# Designing a nanobody against a bacterial 2'-5' RNA ligase family protein

The target is a bacterial protein of the 2'-5' RNA ligase family, or possibly one domain of it. Its site combines loops, strands and helix residues, mixing aromatic and aliphatic side chains with charged ones.

Target sequence: MGKDVFVILNFGSETEDYLKEVVKDSFPIYDLLSKPHLTLVHYPKINLKKLIRHTDEFMKTRQGLEIVLKVNRLEYLTLETVVCFPDFSSDLLKLYRDYTEKFKDKAEFYTTEDEWKPHITLYKGPASQIIMNNLTENFRPFKVRLKKIELSVNNKGNFEIVYSKEF

Starting nanobody: EVQLVESGGGLVQPGGSLRLSCTTSTSILDKYIFGWYRQAPGKQRELVASIINERYIIYADSMKGRFTISRDNARNTVFLEMNNLTTEDTAVYYCNAVLKGNLYPGGDYWGQGTQVTVSS

Predicted structure:
């Protein structure tokens, strides 16, 4: 039975708290259900046990790996989705390619190699224009350090982390 | 699957009023942020109003004071009361629902829209 799984990269609690506060300053009542992250790949239907095994093997040779991304741009990904884009990183692209090769045929269209645009979602919802306007007034480029790879299983809008490993 | 069905559009004279309804297929009002958007011919879709809960409501500046968004959990319905309408309010009005706090793809839904025409 296949699972709907997002393979995500996380930045640690300090960066997560910073990004949550940036949005909350613009929209104080907004509480995040999920933490800010960078989606490496989305598998709408994949064998979870095989994916966990792959991810664990992938990480065995990548302990201590240092990837720092410079984030310079705020953009709309869609009408309701405000994101920030990191600058190009050959290290990030290599990480993506190495990870996704095994289950290439299972990847959701916008996380396939030709379509993948790595980004960090800050907000989704009807207030996106208000949030974008406020953020644009105060936006400053920042850096993030990739800390963890995680598997997030989507069960009808309820997301659960079922694997988490530090680099 | 969440489905949204708008109703209540139609033809109205300037200065008139309409109430739009957005009925959901399931009981989801507490988990989702609801918004009304509109799109006039040749223009981009724009936010009209959004309701997070009864105590936190957002209106686009141009609609403030004329439009009221509300919800009825028992009927799984979000409303937009539109008063003192002008020809510039002519558009297709869309209901939108977004899962609160979600940063993943998905969890957002759109209705098919309801036409509002303000004409003499």

All structures and binding effects here are predictions from computer models, not measurements. Numbering is sequential along each chain, rather than by an antibody scheme. Each round alters the reference, the best nanobody so far. Residues belong to the nanobody unless marked as the target's.

## Round 1

Q: What does G101W do in CDR3?

A: This substitution is expected to hurt. G101 forms backbone hydrogen bonds with target L33 and S34, whereas the variant cannot be placed reliably. So close an approach probably leaves no room for tryptophan.

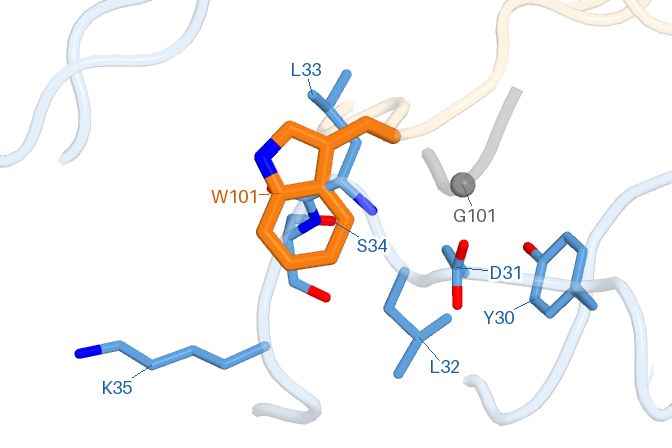
G101W, overlaid on the earlier pose near target L33 and S34, with the old side chain gray, the new orange and the target blue. Only one of the repeated predictions is pictured each time, with dashes for its possible hydrogen bonds; a bond that most other predictions lack is treated as absent in the text.

## Round 2

Q: How do K100W and Y104S fare in CDR3?

A: They are expected to hurt badly. K100 only grazes target L33, but Y104 nestles among target F6, S34, H37 and F159 and hydrogen-bonds to target S152. The variant has no dependable pose. Losing that ring is a plausible cause, though K100W may contribute.

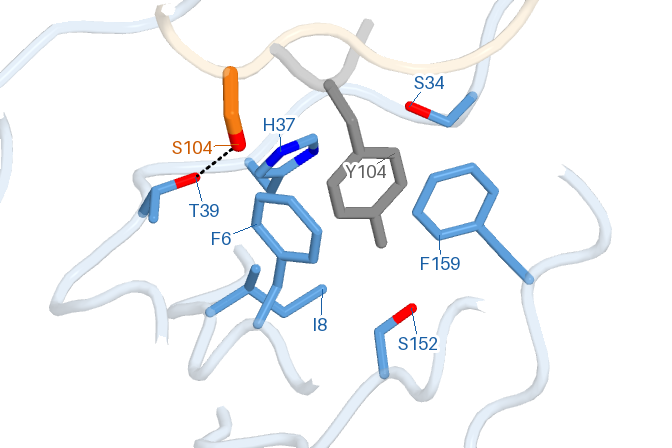
Y104S with target F6, H37, S152 and F159.

## Round 3

Q: What about F34L in CDR1 with S50R in CDR2?

A: Expect the pair to hurt greatly. F34 skims target P126 and S50 rests against it; afterwards, the binding geometry is uncertain. Arginine may be too bulky here, but neither substitution is tested alone.

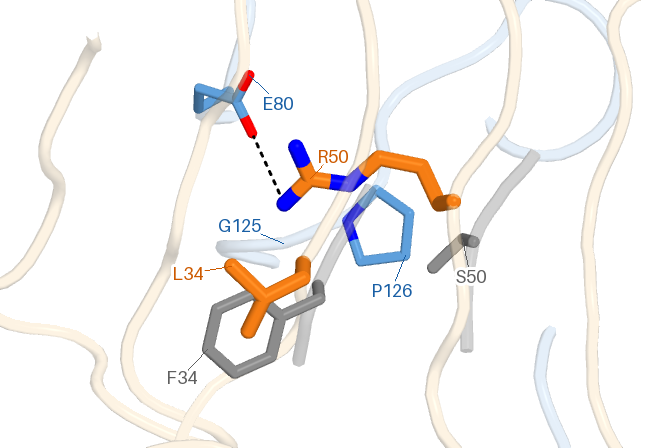
S50R and F34L near target G125 and P126.

## Round 4

Q: What follows from N96T in CDR3?

A: It is expected to help, and becomes the reference. Threonine keeps asparagine's hydrogen bond to target E80 and adds contact with target P126. Its hydroxyl and methyl groups seem suited to neighboring polar and nonpolar surfaces.

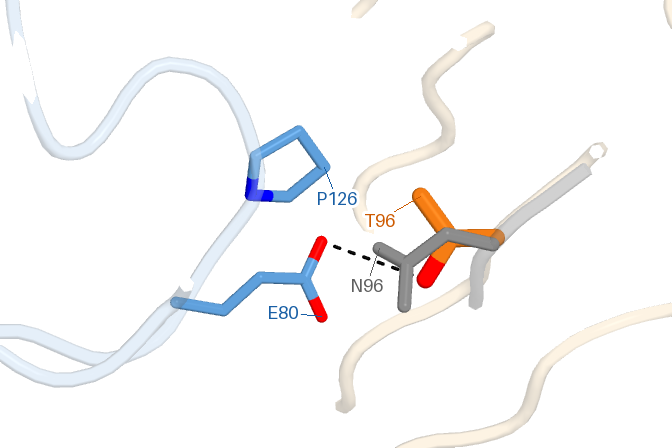
N96T with target E80 and P126.

## Round 5

Q: How does CDR2 take I52V and R55D?

A: Together they are expected to help, and both carry forward. Valine, like isoleucine, touches target F27 and I29, while neither residue at 55 makes lasting contact. The contacts leave the gain unexplained.

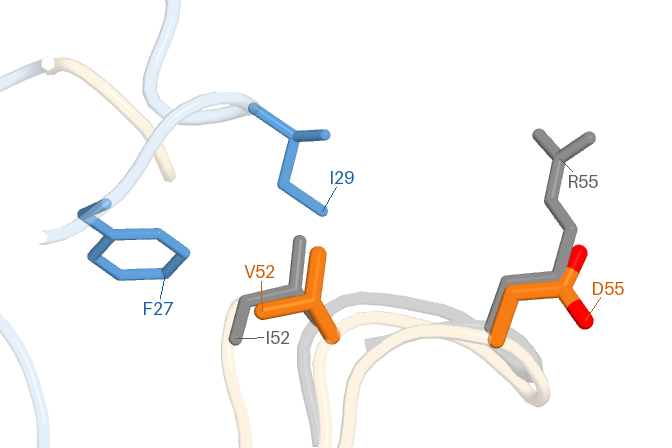
I52V and R55D, with target F27 and I29.

## Round 6

Q: What comes of F34W in CDR1 plus K100L in CDR3?

A: This pair is expected to help, and joins the reference. Position 34 still just brushes target P126. Where lysine skirted target D31 and L33, leucine lies against target F27 and Y30. I33 also reaches target Y123, although L103 loses its backbone hydrogen bond to target S34. Better hydrophobic burial may be responsible, but the credit cannot be divided.

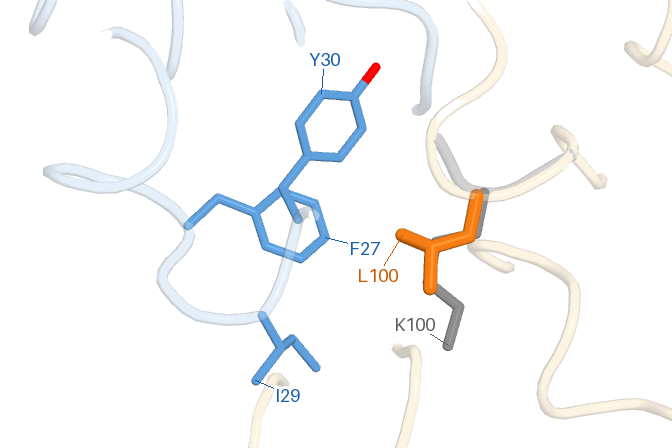
K100L beside target F27, I29 and Y30.

## Round 7

Q: What happens with V52L in CDR2?

A: The reference stays, since leucine is expected to hurt. It retains valine's contacts with target F27 and I29, and L103 regains its hydrogen bond, but L100 loses target F27. The longer side chain may disturb packing around that ring.

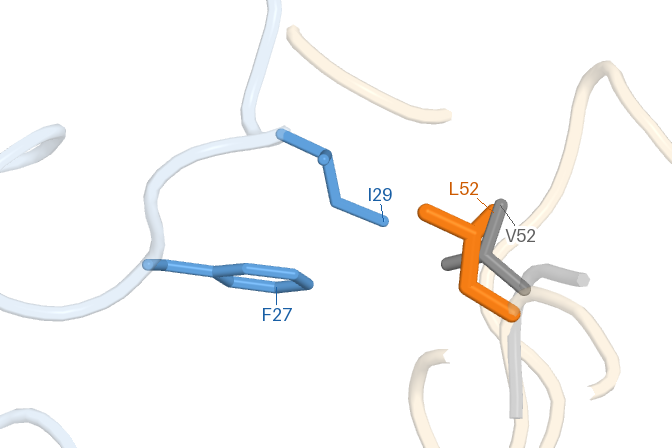
V52L with target F27 and I29.

## Round 8

Q: How do I33M in CDR1 and V98I in CDR3 compare?

A: They are expected to hurt considerably. M33 gives up target Y30 and Y123 while gaining G125, and I98 adds target E80 to valine's contacts. L100 loses target F27, and Y37 its hydrogen bond to target A127. Hydrophobic shape appears to matter, whichever substitution is responsible.

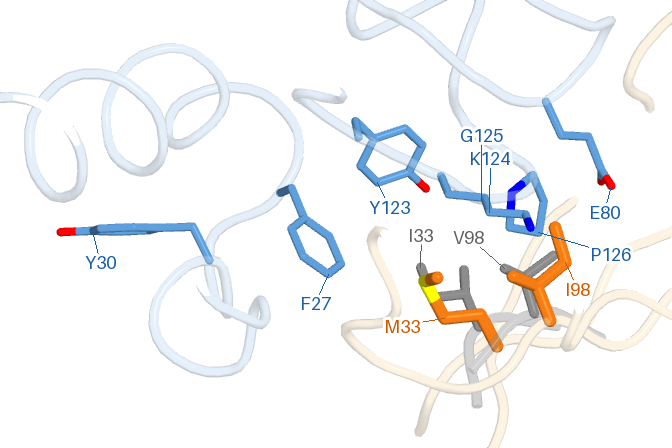
I33M and V98I among target F27, Y30, E80, Y123 and P126.

## Round 9

Q: What is the effect of G101L with P105M in CDR3?

A: The combination is expected to hurt severely. G101 hydrogen-bonds to the backbone of target L33 and P105 touches target F6, but the variant finds no convincing placement. Crowding at 101 would fit round 1; removing proline could also loosen the loop.

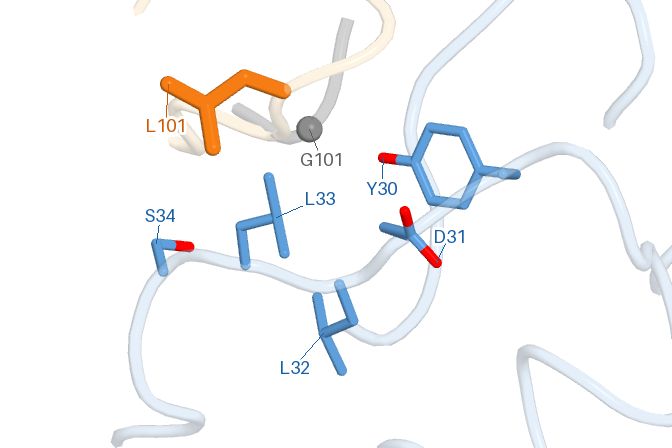
G101L near target L32, L33 and S34.

## Round 10

Q: What do N53V and Y56V do in CDR2?

A: Expect them to hurt substantially. V53 sits closer against target I29, but V56 trades tyrosine's contacts with target F27 and I29 for P28. I33 also loses target F27, Y30 and Y123, suggesting disruption across this aromatic patch.

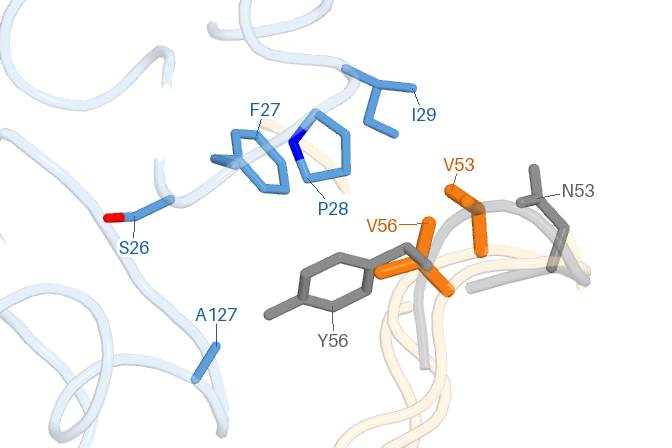
Y56V and N53V with target F27, P28 and I29.

## Round 11

Q: And Y56V paired with V52S in CDR2?

A: These are expected to hurt a great deal. Both positions lose target F27; V56 still meets target I29, which S52 hardly reaches. Shrinking both side chains probably leaves this nonpolar surface poorly covered, even though I58 picks up target F27.

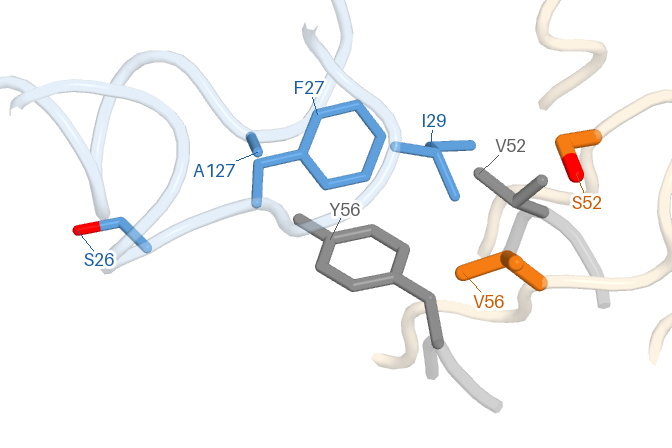
Y56V and V52S with target F27 and I29.

## Round 12

Q: Where do I33T in CDR1 and Y56E in CDR2 lead?

A: They are expected to hurt sharply. T33 keeps target P126 but loses target F27, Y30 and Y123. E56 still touches target F27 and I29, placing a charge beside nonpolar groups. Either change could be costly.

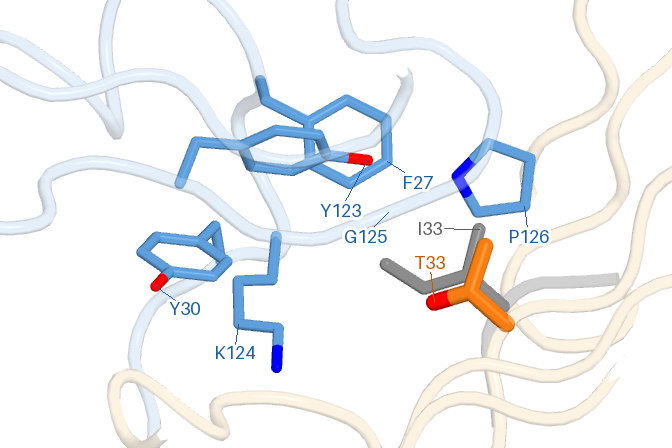
I33T with target F27, Y30, Y123 and P126.

## Round 13

Q: How does S50R in CDR2 fare alongside G106A in CDR3?

A: This pairing is expected to hurt heavily. In the reference, S50 lightly touches target P126 and A127, and the G106 backbone hydrogen-bonds to target K124. The variant's pose is unreliable. Arginine recurs from round 3, but alanine might also distort the loop.

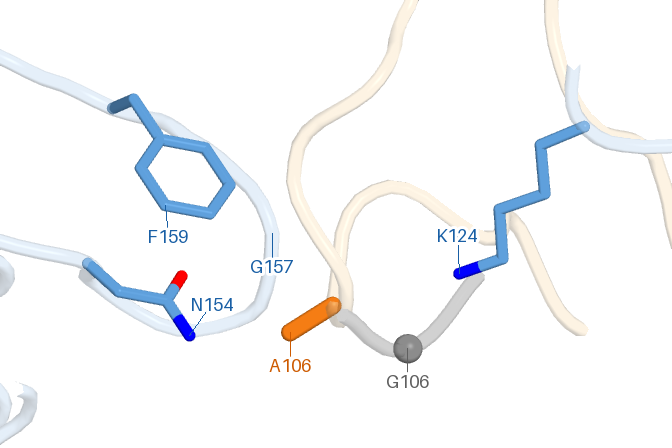
G106A near target K124 and F159.

## Round 14

Q: What results from I33F in CDR1 and D108E in CDR3?

A: They are expected to hurt markedly. F33 keeps isoleucine's partners and adds target G125, while E108 preserves the salt bridge to target K124. Yet V52 and L100 both lose target F27, so the larger residues may displace their neighbors.

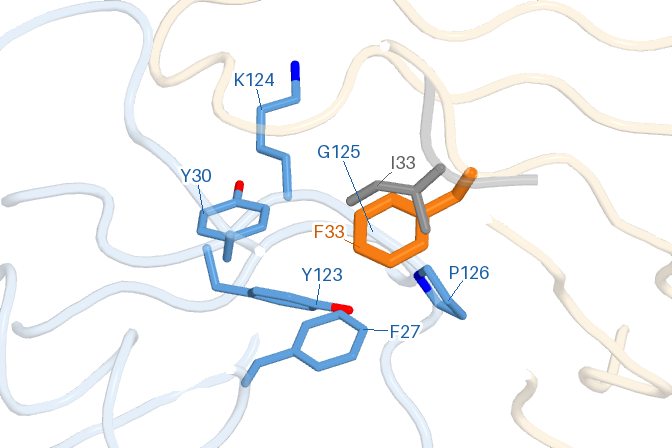
I33F with target F27, Y30, Y123, G125 and P126.

## Round 15

Q: What about Y56L in CDR2 with L100M in CDR3?

A: The pair is expected to hurt. L56 keeps target F27 and I29, but M100 holds only target Y30, losing F27. I33 also loses target Y123, and D108 nears the like-charged target E80. Looser packing and repulsion could both contribute.

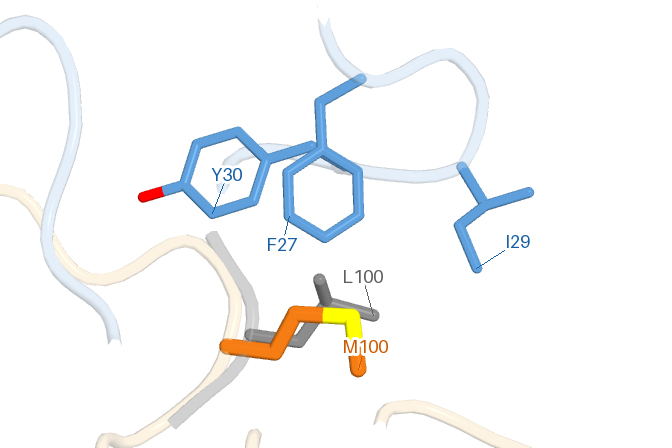
L100M with target F27, I29 and Y30.

## Round 16

Q: What does D108R do in CDR3?

A: It is expected to hurt strongly. Arginine touches target E80 and hydrogen-bonds to the backbone of target L79, but the salt bridge to target K124 disappears, and Y37 loses its hold on target L79 and A127. The new contacts apparently cannot compensate.

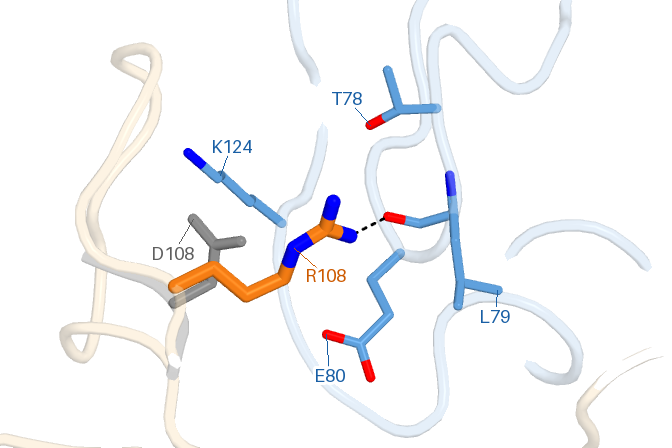
D108R with target L79, E80 and K124.

## What this target wants

The best design is the round 6 reference, carrying F34W, I52V, R55D, N96T and K100L. Its interface is modelled with confidence, and it is predicted to bind far better than the start.

Final nanobody: EVQLVESGGGLVQPGGSLRLSCTTSTSILDKYIWGWYRQAPGKQRELVASIVNEDYIIYADSMKGRFTISRDNARNTVFLEMNNLTTEDTAVYYCTAVLLGNLYPGGDYWGQGTQVTVSS

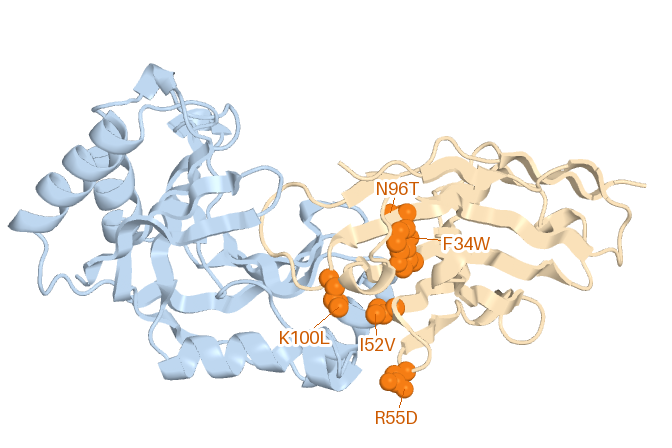
The final complex, with the target pale blue, the nanobody pale orange and side chains differing from the start as orange spheres.

The predictions favor closely fitted hydrophobic residues around target F27, I29 and Y30: I33, V52, Y56 and L100. They favor T96 between target E80 and P126, with V98 alongside, and aspartate at 108 facing target K124. CDR3 also supplies Y104, whose ring and hydroxyl engage target F6, F159 and S152, and backbone hydrogen bonds from G101 and G106. Framework Y37, R45 and W110 cover target L79.

The clearest things to avoid, each tested alone, are tryptophan at 101, leucine at 52 and arginine at 108. Paired substitutions argue more tentatively against arginine at 50 and against replacing I33, Y56, Y104 or G106.